Student: A methionine sits amid the helices of this site on a phosphotyrosine protein phosphatase I domain-containing protein from Pseudanabaena.

The target is: MKNIMFVCKNRTYALMAEAWMRHYVGDAIAINSCGWEDNLSIQDVIQTMDEVGLHISKNDSQLLDNYQPNSFDAVVSLGSTGTRLPDDWMMRQFFDEWLLSPLQPSSINSYRQVRDEIKDRIEVMLMRLEIY

The starting nanobody is: QVQLVETGGGLVQAGGSLRLSCAASGNTSDIIVMGWYRQAPGKQRELVAAITRGGSTEYADSVQGRFTISRDNAKNAVYLQMNSLTPEDTAVYFCNALAYDPDTPSNIKFYWGQGTQVTVSS

This is the structural model for those sequences.
């Protein structure tokens, strides 16, 4: 397992997942995040991840169409509703879909809840990855 | 270092139940996930169930609805209640723990118990 992609609509959930996974696996695995839309502010993501000591560097636009699915050993789709990715993204060696609580723009607590839900999902995923 | 001790394995008739227990000792503050793997003769080891410190669980499809994992964080113990057992559940069951260890290349380290035999007779 060398390369992981987290993907969601506007990269919000995916950025949280990237930060948690990188915290646990360090530089041993390349960890990426992307979205298929990019017009949502990530300030609440940055703030809630800072609260747990995981600092996200702002400002890169990372669209799904800019990546080749064959470059990734693991792909995780995240969101509050089911969204089907293109077939070649879903046919990776490891593929999973996480249905998570919705992010509410007017509620920082919704971001904290999702941050902690994603932490638990990442910790379980580590058991499923043969990273040793 | 972490040590894991399993109890509760044995022989049971099909349709029966067993409860496995695993206690962790040592540097347990870094444990983030505990779980159970099993290995049947001639098969690869597979994850059976996992539970995080926060209580989130995952199960193999083959045991969903029949097995229940639970955790006592105060005792650093994990339990596997196994109901409606079939001969296909016959395997050595291993307790394991995933700990955060920043001194390793991957920041995590797995600890394994010695295993306990579960045999389900028809």
């Amino acid at each position: 397992m060398k390369n992981i992609m987290f993907v969601c609509k506007n990269r919000t959930y995916a950025l949280m997942a990237e930060a948690w996974m990188r915290h646990y696996v360090g530089d041993a695995i390349a960890i990426n995040s992307c979205g298929w839309e990019d017009n949502l502010s990530i300030q609440d993501v940055i703030q809630t991840m800072d609260e747990v000591g995981l600092h996200i560097s702002k400002n890169d636009s990372q669209l799904l169409d800019n990546y080749q699915p064959n470059s990734f050993d693991a792909v995780v789709s995240l969101g509050s509703t089911g969204t089907r990715l293109p077939d070649d993204w879903m046919m990776r060696q490891f593929f999973d879909e996480w249905l998570l609580s919705p992010l509410q723009p007017s509620s920082i607590n919704s971001y904290r809840q999702v941050r902690d839900e994603i932490k638990d999902r990442i910790e379980v995923m580590l058991m499923r990855l043969e990273i040793y | 270092q972490v040590q894991l001790v399993e109890t509760g394995g044995g022989l049971v008739q099909a349709g029966g139940s067993l409860r496995l227990s695993c206690a962790a000792s040592g540097n347990t503050s870094d444990i983030i996930v505990m779980g159970w793997y099993r290995q049947a003769p001639g098969k690869q080891r597979e994850l059976v169930a996992a539970i995080t410190r926060g209580g989130s669980t995952e199960y193999a499809d083959s045991v969903q609805g029949r097995f229940t994992i639970s955790r006592d964080n105060a005792k650093n113990a994990v339990y596997l209640q196994m109901n409606s057992l079939t001969p296909e559940d016959t395997a050595v069951y291993f307790c394991n723990a995933l700990a955060y260890d920043p001194d390793t290349p991957s920041n995590i380290k797995f600890y394994w118990g010695q295993g306990t035999q579960v045999t389900v007779s028809s």

How do they meet?

Tutor: Numbering each chain sequentially, binder Val33, Tyr37, Ala50, Asn96 and Phe110 surround target Met127. The binder's CDR2 loop reaches target Asp120 and Arg128, while CDR3 covers target His23 and Tyr24. All structures and binding effects here are computed, not measured. Each variant is compared with its parent, the best design so far.

Student: Is Val33Asn/Phe110Leu a gain or a loss for binding?

Tutor: A predicted loss. Asn33 keeps touching target Met127 and hydrogen-bonds to the Glu123 backbone, but the smaller Leu110 loses target Met127 and Tyr132. Thinner hydrophobic cover may be the cost.

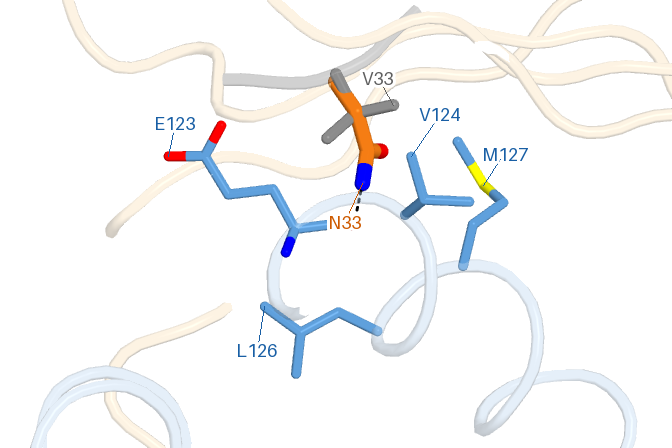
Val33Asn near Glu123 and Met127, with the old side chain gray, the new one orange and target residues blue. Only one of the repeated predictions is pictured each time, with dashes for its possible hydrogen bonds; only those that persist from model to model count as bonds in the text.

Student: Rate Ile32Val/Asn96Tyr as a modification.

Tutor: Harmful, the prediction says. Val32 retains target Tyr24 and Glu123, but Tyr96 only grazes Met127, and binder Tyr37 loses its hydrogen bond to that methionine's backbone. The bulky ring may fit poorly.

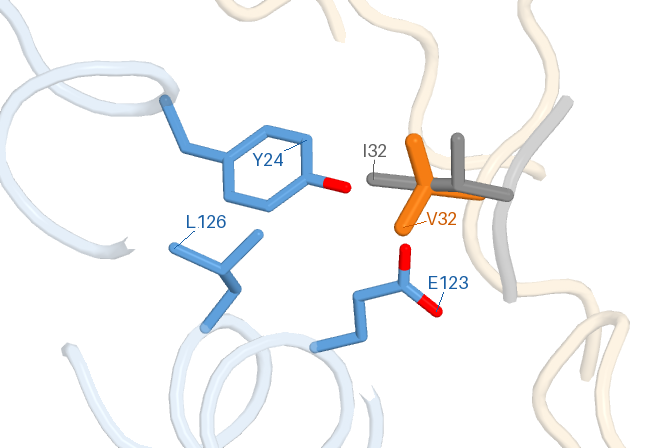
Ile32Val beside target Tyr24, Glu123 and Leu126.

Student: Should I expect Gly35Gln/Ser106Ala to leave binding intact, or change it?

Tutor: Expect a change for the worse. Gln35, like glycine, hardly reaches target Met127, and Ala106 gives up target Tyr132. Binder Tyr37 and Phe110 lose their respective hydrogen bond and packing with Met127, perhaps outweighing a new salt bridge from binder Arg53 to target Glu123.

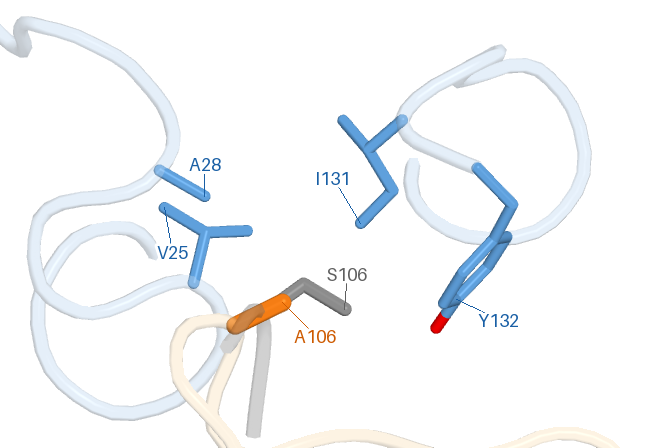
Ser106Ala beside target Val25, Ala28 and Tyr132.

Student: Is Ala50Asp/Leu98Tyr worth synthesizing for tighter binding?

Tutor: No, it is predicted to bind far worse. The parent's Ala50 and Leu98 rest against target Met127 and Leu126, where charge or bulk could be unwelcome. The variant cannot be placed reliably, so that remains a guess.

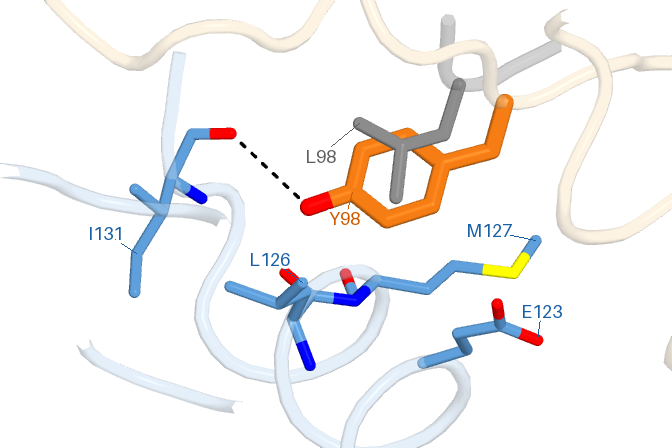
Leu98Tyr with target Leu126 and Met127.

Student: Should Ile32Tyr/Thr52Asn be avoided?

Tutor: Not necessarily; it is modelled as neutral. Asn52 turns glancing contacts into hydrogen bonds with target Asp120 and Glu123. However, Tyr32 loses Glu123, and binder Tyr100 leaves target His23 and Tyr24, possibly cancelling any benefit.

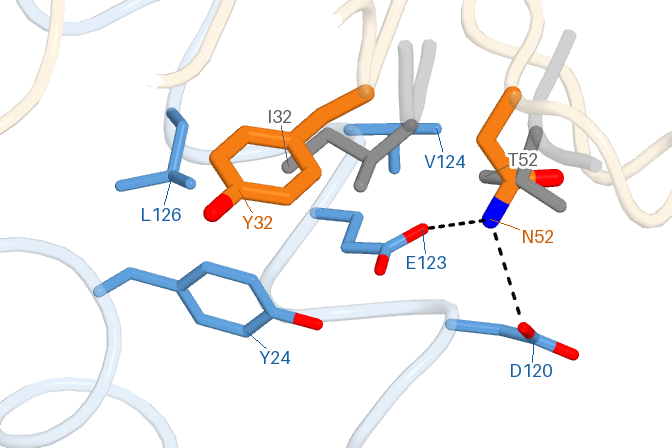
Thr52Asn and Ile32Tyr near target Tyr24, Asp120 and Glu123.

Student: Does Ile32Val/Ser56Thr outperform the parent?

Tutor: Yes, it is predicted to, and it becomes the parent. Thr56 keeps serine's hydrogen bond to target Asp120 while adding a methyl group, and binder Thr52 now bonds to that aspartate too. Val32 keeps target Glu123 but releases Tyr24. Better anchoring at Asp120 is plausible, though neither mutation is tested alone.

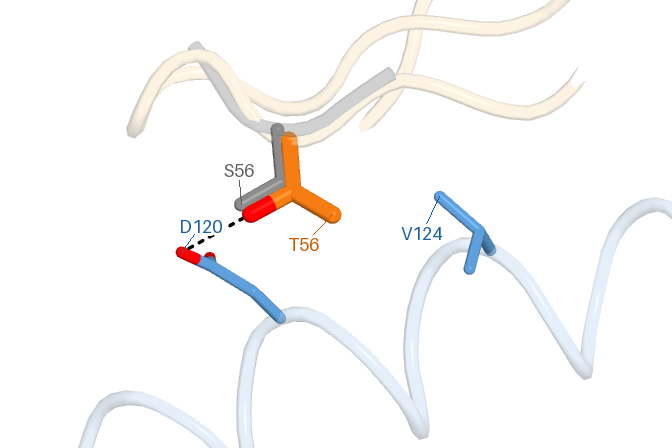
Ser56Thr beside target Asp120 and Val124.

Student: Is Thr52Ala/Phe110Tyr a gain or a loss?

Tutor: Neither; a computed wash. Ala52 lacks the hydroxyl that bonds to target Asp120, while Tyr110 keeps its ring contacts and adds a hydrogen bond to target Leu126's backbone. The two may offset each other.

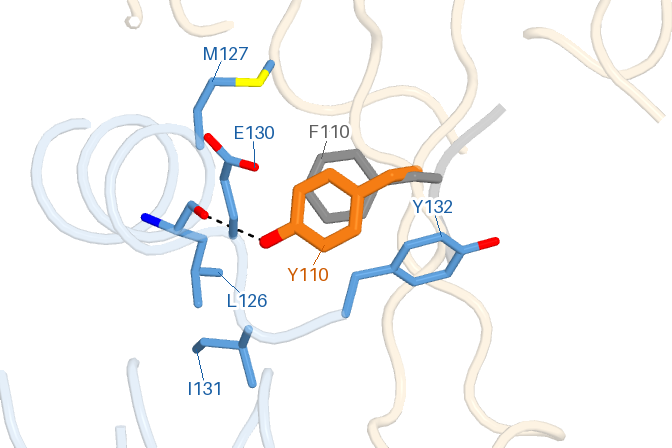
Phe110Tyr among target Leu126, Met127, Glu130 and Tyr132.

Student: How would you rate Val32Lys/Glu58Ile?

Tutor: Neutral, by prediction. Ile58 forfeits the salt bridge to target Arg128 but still lies against it and Val124. The longer Lys32 reaches target Tyr24 as well as Glu123, which may compensate.

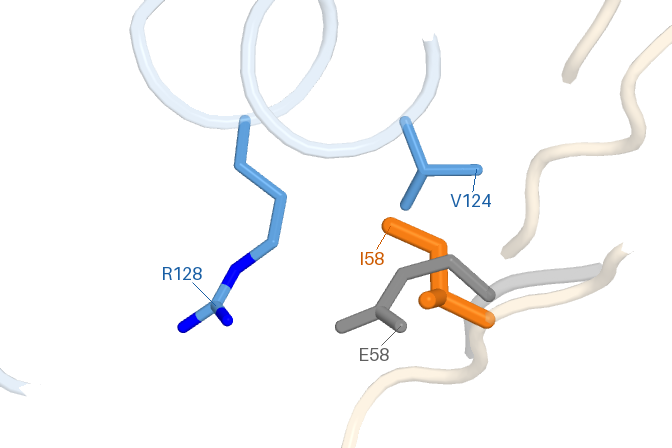
Glu58Ile beside target Val124 and Arg128.

Student: Will Gly35Ile/Asn107Ser leave binding intact?

Tutor: No, expect it to be far worse, with no dependable structure to inspect. Isoleucine may crowd the space glycine leaves near target Met127, or the shorter serine may miss asparagine's hydrogen bond to target His23's backbone.

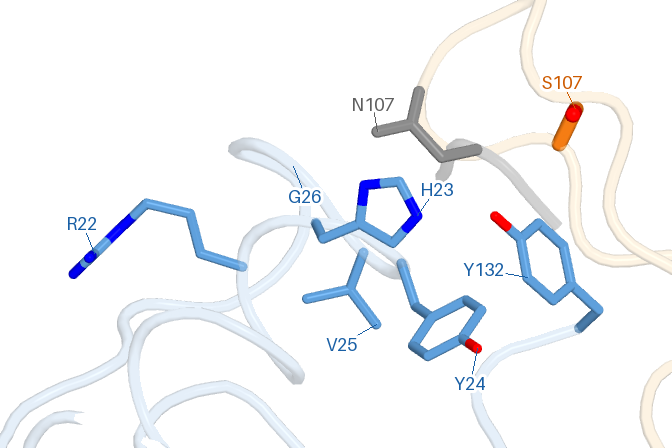
Asn107Ser with target His23 and Tyr24.

Student: Is Thr56Ile/Ser106Glu worth making?

Tutor: Probably not; predicted binding is unchanged. Ile56 touches target Asp120 without hydrogen-bonding, and Glu106, replacing a marginal serine, finds no lasting partner. New hydrogen bonds from CDR3 to the target backbone may balance the losses.

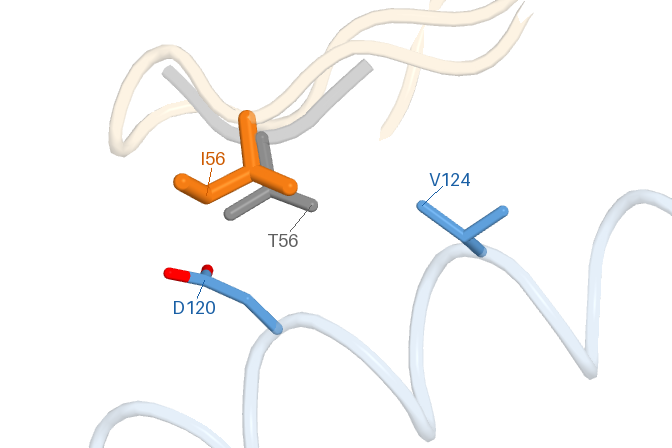
Thr56Ile beside target Asp120 and Val124.

Student: Should I avoid Glu58Ile/Phe110Glu?

Tutor: Not necessarily; its computed effect is neutral. Ile58 again drops the bridge to target Arg128, while Glu110 leaves target Met127 but hydrogen-bonds to Tyr132. The ring at binder position 110 appears replaceable.

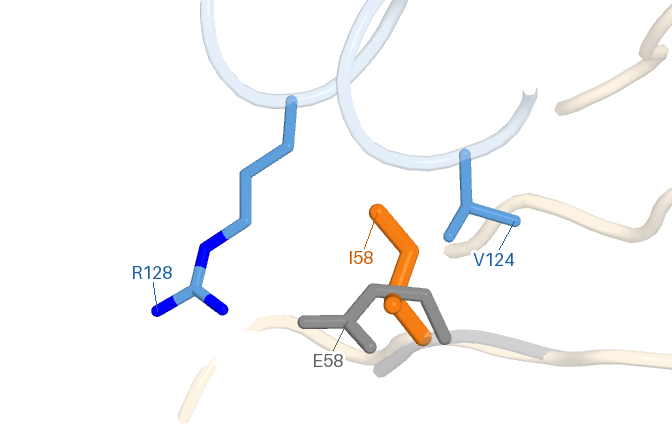
Glu58Ile with target Val124 and Arg128.

Student: Does Gly54Arg/Glu58Asp outperform the parent?

Tutor: Yes, in the prediction, and it becomes the new parent. Where glycine scarcely meets the target, Arg54 reaches Asp116 and forms a salt bridge with Asp120, complementing this acidic patch. The shorter Asp58 keeps the bridge to target Arg128, which gains a hydrogen bond with binder Tyr59's backbone. Either mutation could be responsible.

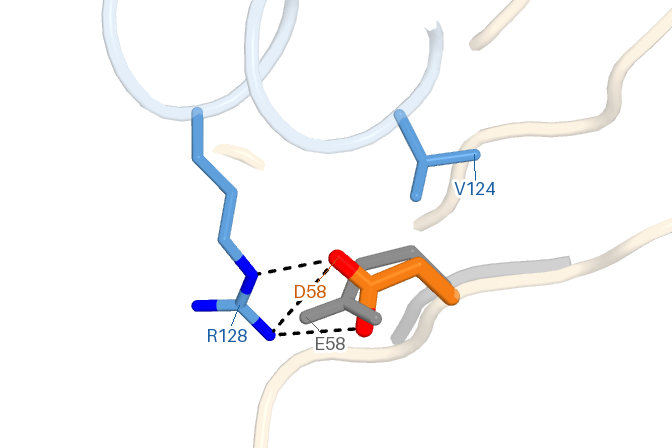
Glu58Asp beside target Val124 and Arg128.

Student: Is Thr56Lys/Leu98Met a gain or a loss, in your view?

Tutor: Neither, as modelled. Lys56 loses the hydrogen bond to target Asp120 and approaches the similarly charged Arg121. Flexible Met98 keeps target Leu126 and Met127 and adds Glu123, perhaps making up the difference.

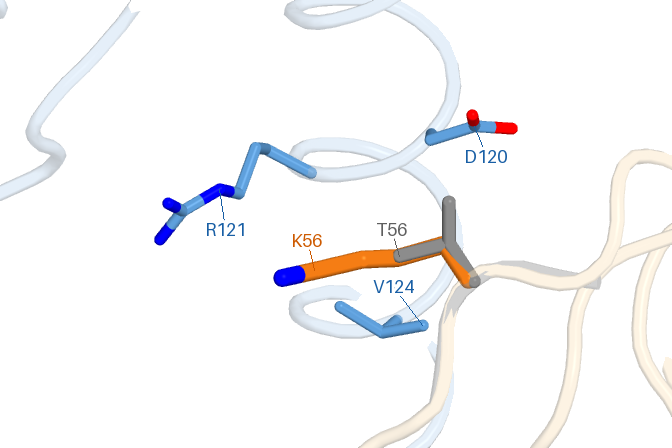
Thr56Lys near target Asp120 and Arg121.

Student: Rate Arg54Phe/Asp58Lys for binding.

Tutor: Very harmful, the prediction suggests. The salt bridges to target Asp120 and Arg128 both disappear, as do the hydrogen bonds from binder Thr52 and Tyr59. Lys58 pairs with target Asp96 but also puts positive charge beside Arg128. Spoiled charge matching is the likely cause.

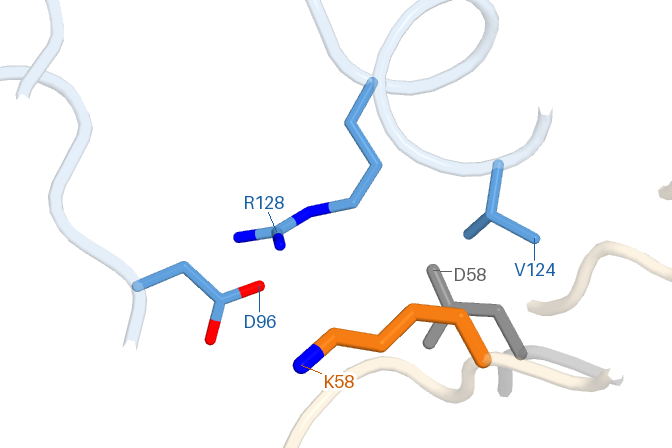
Asp58Lys among target Asp96, Val124 and Arg128.

Student: Should I expect Asp58Gln/Asn96Leu to change binding?

Tutor: Expect it to stay intact. Uncharged Gln58 keeps target Val124 and loses the Arg128 bridge without introducing repulsion. Leu96 preserves the contact with target Met127, which tyrosine at that position hardly does.

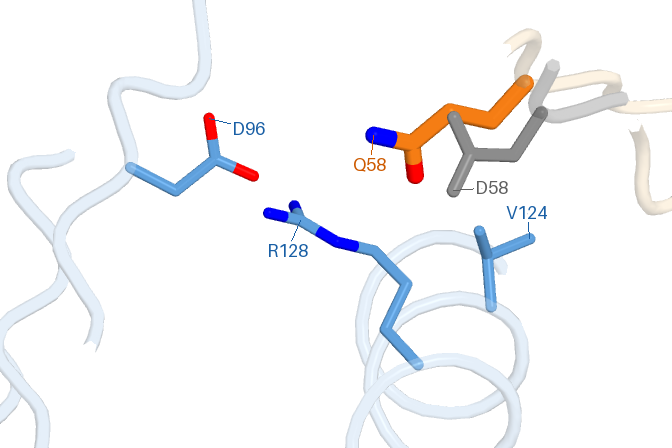
Asp58Gln among target Asp96, Val124 and Arg128.

Student: Is Ser106Asn/Phe110Lys worth synthesizing?

Tutor: Probably not; computed binding is about the same. Asn106 remains peripheral, and Lys110 trades target Met127 and Glu130 for Tyr132. Binder Val32 and Thr52 pick up contacts with target Tyr24 and Glu123, which may cushion the exchange.

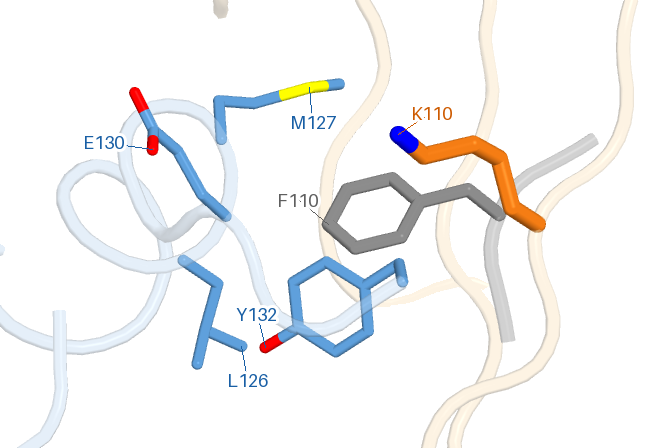
Phe110Lys near target Met127, Glu130 and Tyr132.

Student: Should Arg54Asp/Tyr59Asp be avoided?

Tutor: Yes, predicted binding drops. Asp54 replaces the salt bridge with a negative charge facing target Asp120. Asp59 keeps its backbone hydrogen bond to target Arg128, so repulsion at position 54 is the likelier explanation, though the pair is not separated.

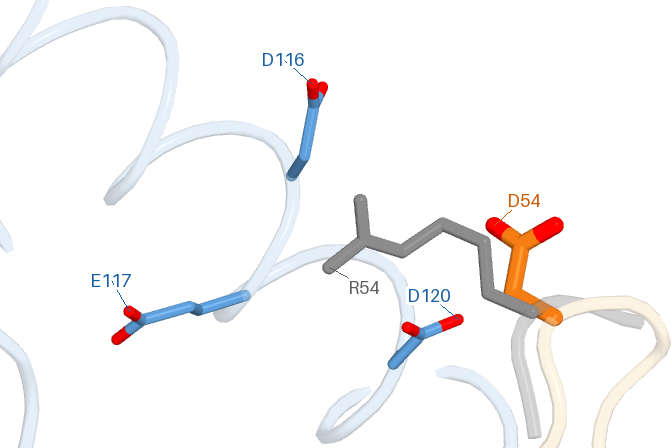
Arg54Asp near target Asp116, Glu117 and Asp120.

Student: Which design comes out best overall?

Tutor: The one carrying Ile32Val/Gly54Arg/Ser56Thr/Glu58Asp. Its interface is confidently modelled, and it is predicted to bind far better than the starting nanobody.

Its sequence is: QVQLVETGGGLVQAGGSLRLSCAASGNTSDIVVMGWYRQAPGKQRELVAAITRRGTTDYADSVQGRFTISRDNAKNAVYLQMNSLTPEDTAVYFCNALAYDPDTPSNIKFYWGQGTQVTVSS

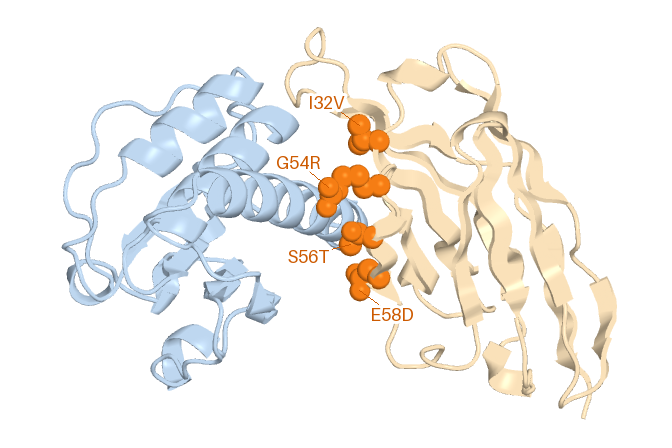
The final complex, with the target pale blue, the binder pale orange and the side chains that differ from the start as orange spheres.

Student: What does this target want from a binder?

Tutor: The predictions favor a CDR2 that complements the target's charges: arginine at binder position 54 and threonines at 52 and 56 around target Asp120, with aspartate at 58 facing target Arg128. Uncharged residues at 58 are tolerated. The favored design also keeps binder Val33, Tyr37, Ala50, Leu98 and a medium-sized residue at 96 around target Met127, with binder Tyr100, Asn107 and Ile108 over target Tyr24. Binder positions 32, 106 and 110 accept varied side chains.

The predictions argue against acid at binder position 54, positive charge at 58, bulk at 35, aspartate at 50 and tyrosine at 96 or 98. Because the mutations come in pairs, each of these preferences is an inference.